# Nanobody mutations at the surface of a KDPG aldolase

The binder covered a surface where helix ends, loops and short strands meet, offering exposed backbone, hydrophobic side chains and a few charged groups. That surface belongs to 2-dehydro-3-deoxy-phosphogluconate (KDPG) aldolase from Gammaproteobacteria, and the sequence used may be only one domain of the enzyme. Every structure here was modelled, and every gain, loss or tie was computed rather than measured.

Target sequence: MNNWKTSAEQILTSGPVVPVIVINKLEHAVPLAKALVAGGVRVLEVTLRTDCALEAIRAIANEVPEAIIGAGTVINAQQLQAVTDAGAQFAISPA

Starting nanobody: QVQLQESGGGLVQPGGSLRLSCAASGSDSEIIAAGWYRQAPGKQREPVAISKVNVPPKYAEPVKGRFTISRDNAQNKVYLQMNSLKPEDTAVYYCWLFDLETLGDSWGQGTQVTVSS

Residues are numbered sequentially along each chain, without an antibody numbering scheme. All mutations were in the binder, and each round was built on and compared with the current lead, initially the starting nanobody.

## Round 1: V53→L/V55→I/L103→V

In CDR2, V53 rested on target Q89 and V55 on target A61 and G87, while L103 in CDR3 only grazed target V18 and V43. With all three exchanged for other aliphatic residues, predicted affinity fell sharply. No reliable binding pose emerged, so the loss could not be traced to any one mutation.

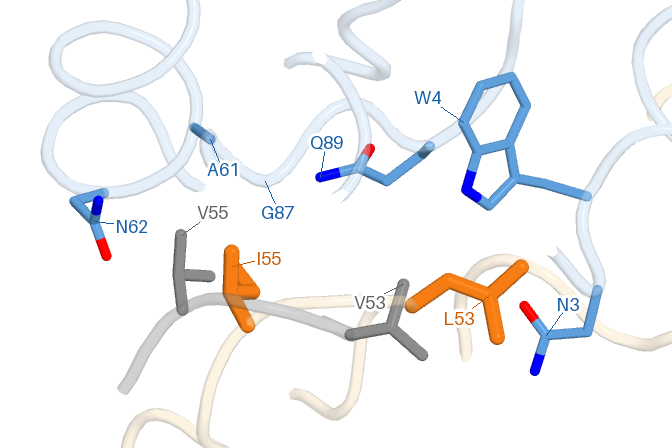
V53→L and V55→I near target A61, G87 and Q89, with old side chains in gray, new ones in orange and target residues in blue. Each close-up shows one of several predicted models, with close polar atoms joined by dashes; the text counts only contacts that most of the models share.

## Round 2: I50→P/K58→H/D105→W

Binder I50 and K58 both lay against target P65, and K58 also hydrogen-bonded to the backbone of target N62. Binder D105 formed a salt bridge with target R42. The triple mutant was predicted to bind far more weakly and could not be placed with confidence. Removing the acid, shortening the lysine or constraining the backbone with proline could each have contributed.

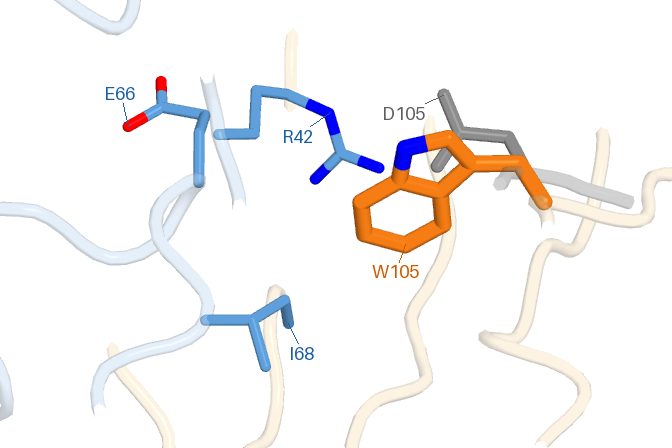
D105→W beside target R42, E66 and I68, with the variant laid onto the earlier design's pose.

## Round 3: V53→I

This mutation added one carbon to the side chain resting on target Q89. Predicted affinity was essentially unchanged, and the starting nanobody remained the current lead. I53 kept the packing and made a backbone hydrogen bond to Q89. Both residues are β-branched, which probably made them near equivalents here.

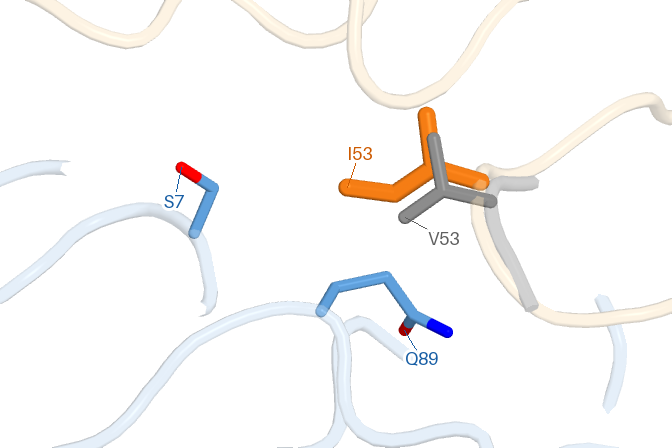
V53→I with target S7 and Q89.

## Round 4: I32→P/V53→P/N54→L

I32 in CDR1 brushed target I68 and Q89, and binder V53 packed against Q89. Binder N54 sat on target G87 and hydrogen-bonded to the backbone of target A88. The combination was expected to hurt.

The pose shifted, and binder positions 53, 54 and 55 lost their steady contacts. New hydrogen bonds, from binder P32 and K52 to target Q89 and from binder Y37 to target R42, apparently did not compensate for releasing this stretch of CDR2.

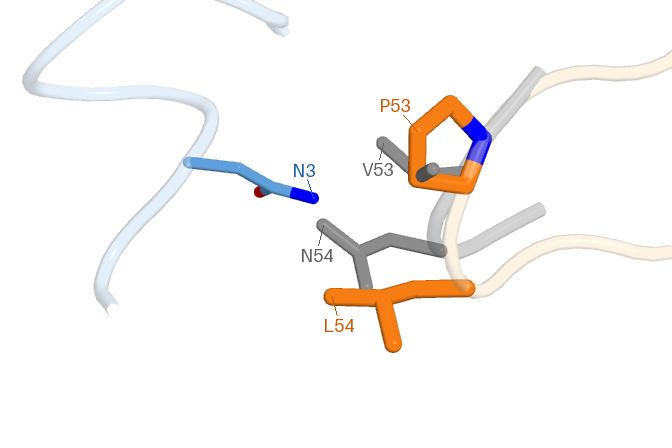
V53→P and N54→L near target N3, with the old binder laid onto the new pose.

## Round 5: I32→F

An aromatic ring replaced the isoleucine that just reached target I68 and Q89. The variant was predicted to bind about as tightly as the current lead and was not kept. F32 packed against both residues. In a shifted pose, binder F98 gained target R42 while binder K52 lost its bond to the target V64 backbone, so gains and losses may have cancelled.

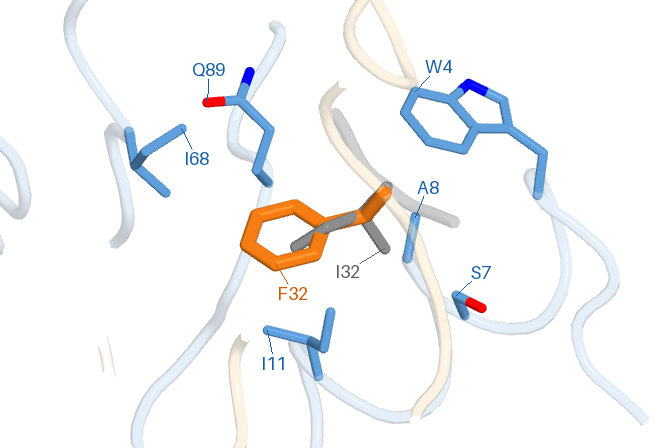
I32→F with target W4, I11, I68 and Q89, the old binder laid onto the new pose.

## Round 6: L103→Y

Binder L103, in marginal contact with target V18 and V43, became a larger residue with a hydroxyl group. Predicted affinity held level, and the leucine stayed. Y103 hydrogen-bonded to the backbone of target I11 and lay against I11, G15 and P16. The added contacts did not explain the tie.

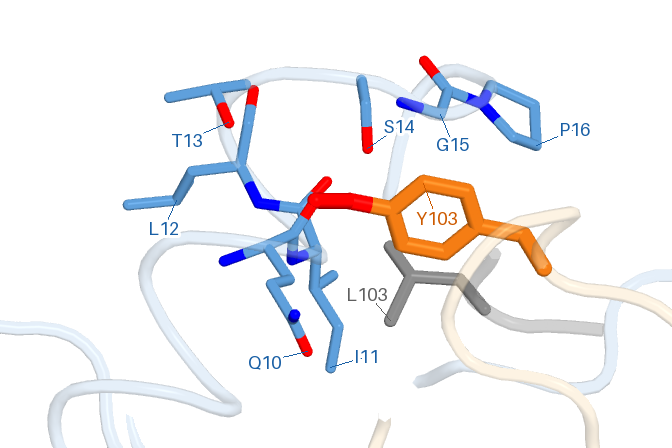
L103→Y beside target I11, G15 and P16.

## Round 7: A33→Y/N54→H/E101→M

Binder A33 lightly touched target I68, N54 engaged target G87 and A88, and E101 had no consistent partner. Together these mutations were expected to hurt badly, and the model found no dependable pose. A tyrosine might have crowded the space an alanine had occupied, but this round could not separate the three effects.

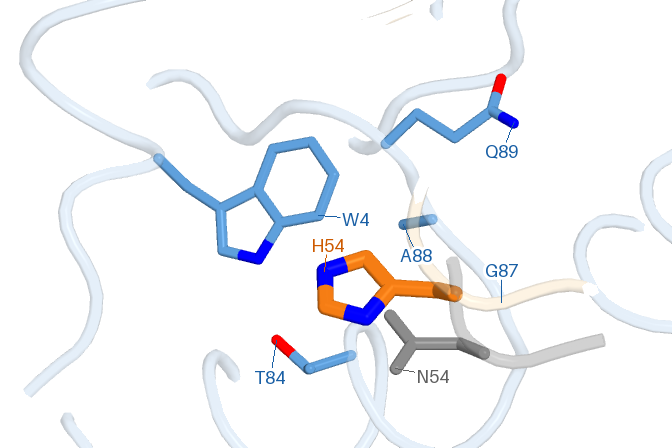
N54→H near target T84, G87, A88 and Q89.

## Round 8: V55→M

The compact valine against target A61 and G87 gave way to a longer, flexible side chain. Predicted affinity fell. M55 kept both contacts and reached target N62, but binder I50 left target P65 and binder K52 lost its bond to the target V64 backbone. The extra length may have nudged CDR2 away from the target loop.

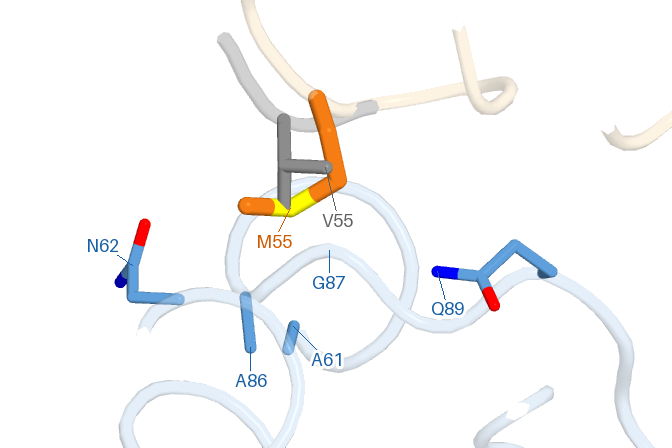
V55→M with target A61, N62 and G87.

## Round 9: V55→H

The same valine, lying on target A61 and G87, was replaced by a polar ring. This variant was predicted to bind much more weakly, with no trustworthy pose. Taken with the methionine result, that suggested a shallow site suited to a small nonpolar side chain.

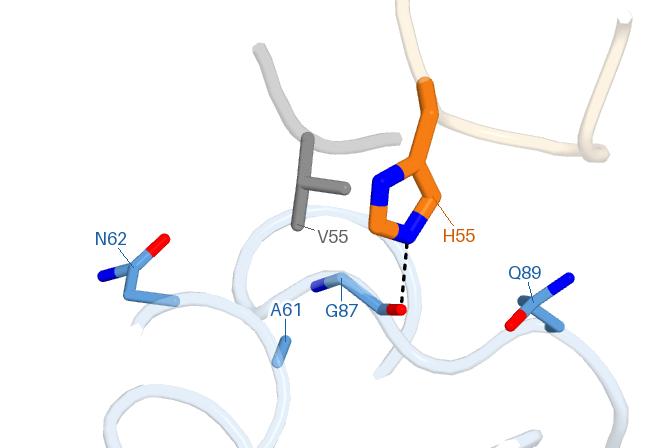
V55→H near target A61, N62 and G87.

## Round 10: I32→L/K52→R/V55→I

Binder K52 hydrogen-bonded to the backbones of target A61, V64, P65 and A67, and packed against P65 and Q89. Binder I32 skimmed target I68 and Q89, and V55 touched target A61 and G87. Predicted affinity dropped steeply, and no convincing complex formed.

A lysine's compact ammonium group can nest among backbone carbonyls where arginine's broad, flat tip may not fit. However, V55→I had also been part of the large predicted loss in round 1, so arginine could not take the blame alone.

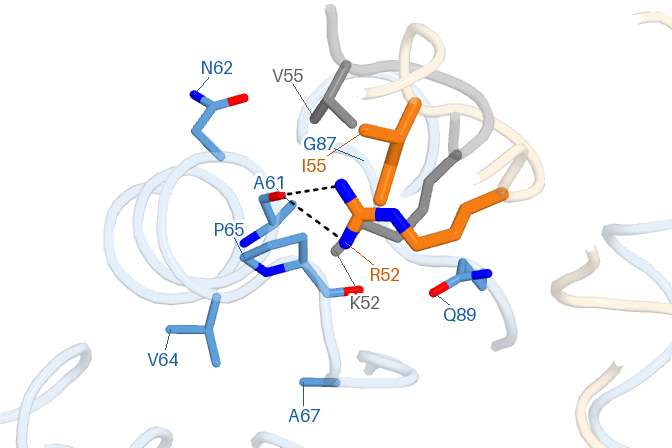
K52→R and V55→I near target A61, V64, P65, A67 and G87.

## Round 11: A33→G/V53→I/D105→E

These mutations removed the binder methyl group near target I68, enlarged the residue on target Q89 and lengthened the acid paired with target R42. The variant was predicted to bind more tightly and became the current lead, carrying all three forward.

E105 kept the salt bridge and also packed against R42, I53 made its backbone bond to Q89, and G33 had no lasting contact. The pose shifted: binder Y37 hydrogen-bonded to target R42, P47 met target E66 and E30 met target K5, while K52 lost its bond to target V64. Since V53→I had been neutral alone, the glutamate's reach or the room left by glycine may have mattered, though neither was isolated.

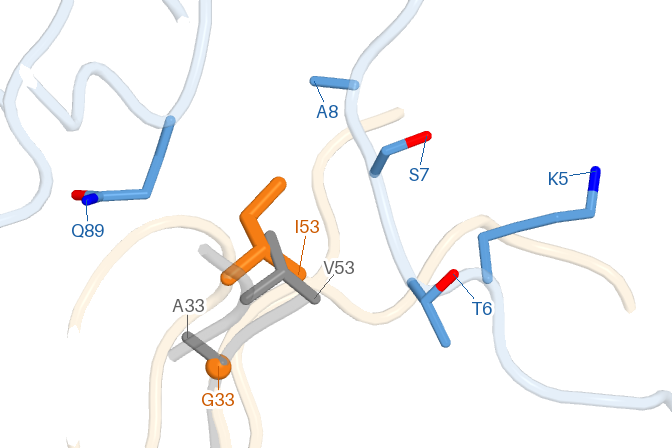
A33→G and V53→I with target K5, S7 and Q89, the old binder laid onto the new pose.

## Round 12: L103→Y

In the current lead, binder L103 rested on target P16. Tyrosine was expected neither to help nor to hurt, and was not adopted. Its ring covered target P16, V18 and V43, and binder I31 gained a backbone hydrogen bond with target N3. As in round 6, this position seemed to accept a larger residue without rewarding it.

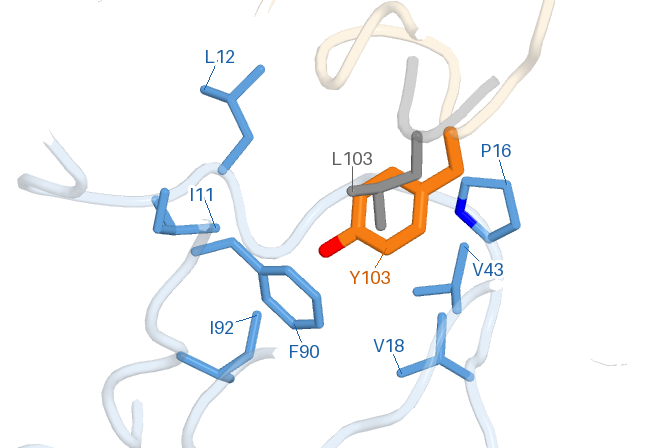
L103→Y beside target P16, V18, V43 and F90.

## Round 13: S29→N/N54→S/E105→P

Binder S29 was at the edge of contact with target N2, N54 held target G87 and A88, and E105 paired with target R42. Predicted affinity fell a long way, and the pose became uncertain. Proline cannot form a salt bridge, so this echoed round 2, although in both rounds the acid was lost alongside other changes.

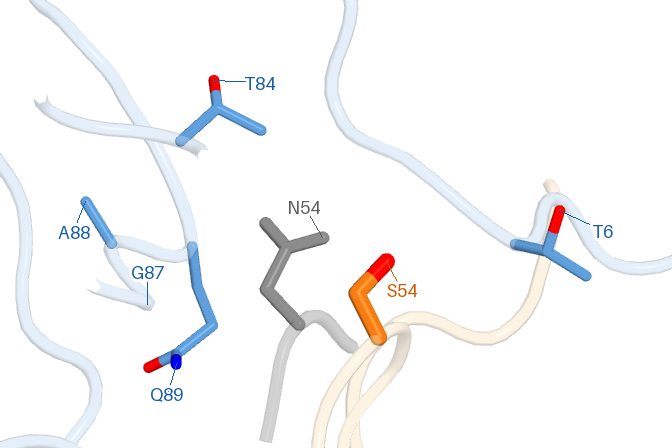
N54→S near target T84, G87 and A88, with the variant laid onto the earlier design's pose.

## Round 14: D99→F

An aspartate in CDR3 with no regular target contact became a hydrophobic aromatic residue. Predicted affinity rose, and the variant took over as the current lead.

F99 made no steady contact either. The pose shifted so that binder Y37 packed against and hydrogen-bonded to target E66, and K52 gained a bond to the target A61 backbone, while E30 left target K5. The effect was presumably indirect, perhaps through the shape or charge of CDR3.

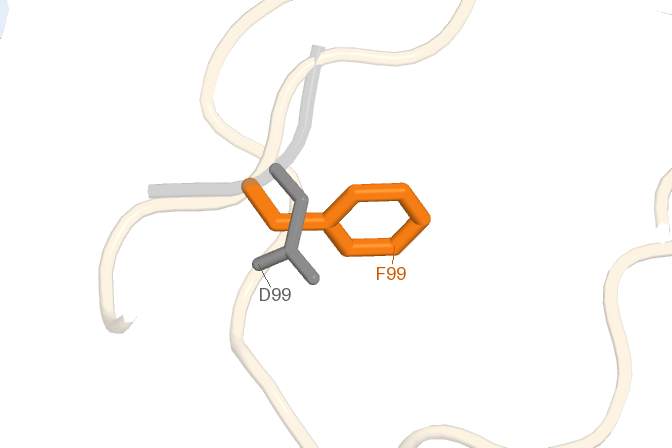
D99→F, with no target residue close enough to be drawn.

## Round 15: N54→H

Binder N54, on target G87 and bonded to the A88 backbone, was changed to histidine, this time alone. Predicted affinity stayed about the same, and asparagine was retained. H54 preserved both interactions and added target T84, while binder L100 and L103 reached target K5. Histidine could apparently fill the same hydrogen-bonding role, making it a less likely culprit in round 7, though the background differed.

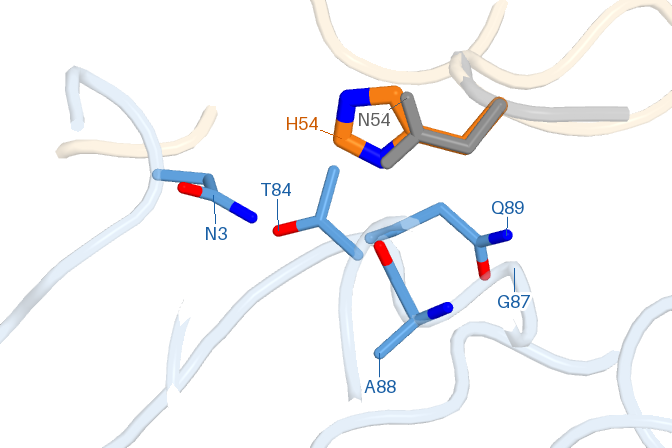
N54→H with target T84, G87 and A88.

## Round 16: F98→L

The ring of binder F98 spanned target R42, V43 and I68. With leucine in its place, the nanobody was predicted to bind far more weakly. L98 touched only I68, and the pose moved, bringing binder I31 and I53 onto target W4 and binder R71 to target N3. A smaller aliphatic side chain probably could not cover the patch.

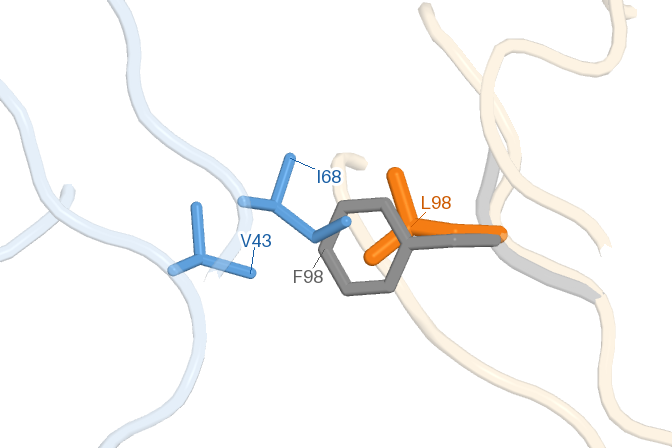
F98→L with target V43 and I68, the old binder laid onto the new pose.

## Round 17: V55→Y/F98→G/L103→M

Binder V55 contacted target A61 and G87, F98 covered target R42, V43 and I68, and L103 lay on target P16 and F90. The set was expected to hurt severely and yielded no credible pose. Enlarging residue 55 and shrinking residue 98 had each lowered predicted affinity separately, so both were plausible causes.

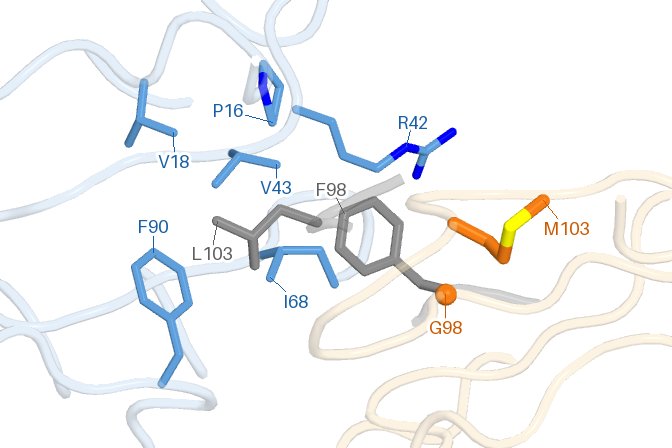
F98→G and L103→M near target P16, R42, V43, I68 and F90, with the variant laid onto the earlier design's pose.

## Round 18: F98→I

A β-branched side chain replaced the binder ring lying across target R42, V43 and I68. Predicted affinity fell, and the current lead stood. Like leucine, I98 reached only I68. Binder I32 picked up target Q89 and F90, but Y37 lost its bond to target R42 and K58 its packing on target N62. Hydrophobicity without the ring's breadth again appeared insufficient.

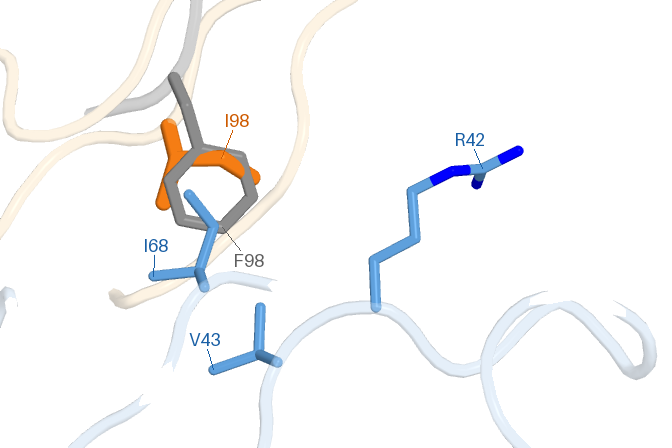
F98→I with target R42, V43 and I68.

## The final design

The best design came from round 14 and carried A33→G/V53→I/D99→F/D105→E. It had a confidently modelled interface and was predicted to bind far more tightly than the starting nanobody.

Final sequence: QVQLQESGGGLVQPGGSLRLSCAASGSDSEIIGAGWYRQAPGKQREPVAISKINVPPKYAEPVKGRFTISRDNAQNKVYLQMNSLKPEDTAVYYCWLFFLETLGESWGQGTQVTVSS

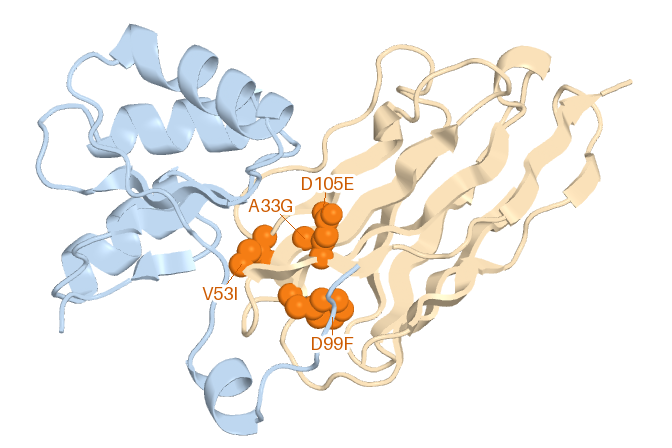
The final complex, with the target in pale blue, the binder in pale orange and side chains that differ from the start as orange spheres.

## What the predictions favored on this target

On the CDR2 side, the predictions favored a lysine at binder position 52, bonded to the backbones of target A61, V64, P65 and A67, with binder I50 and K58 resting on P65. These residues were only changed in groups, so their importance was inferred mainly from their contacts. Position 53 accepted valine or isoleucine against target Q89, and position 54 accepted asparagine or histidine bonding to the target A88 backbone. Position 55 did best as a small valine on target A61 and G87.

On the CDR3 side, they favored phenylalanine at 98 across target R42, V43 and I68, and an acid at 105 paired with R42. Binder W96 also packed against R42 and I68, while framework Y37 bonded to target R42 and E66. Phenylalanine at 99 was expected to help without a steady contact of its own, whereas aromatic residues at 32 and 103 added contacts without a predicted gain.

The predictions argued most clearly against larger side chains at 55 and smaller ones at 98. On weaker evidence from combined mutations, they also discouraged losing the acid at 105, replacing K52 and introducing proline into CDR2.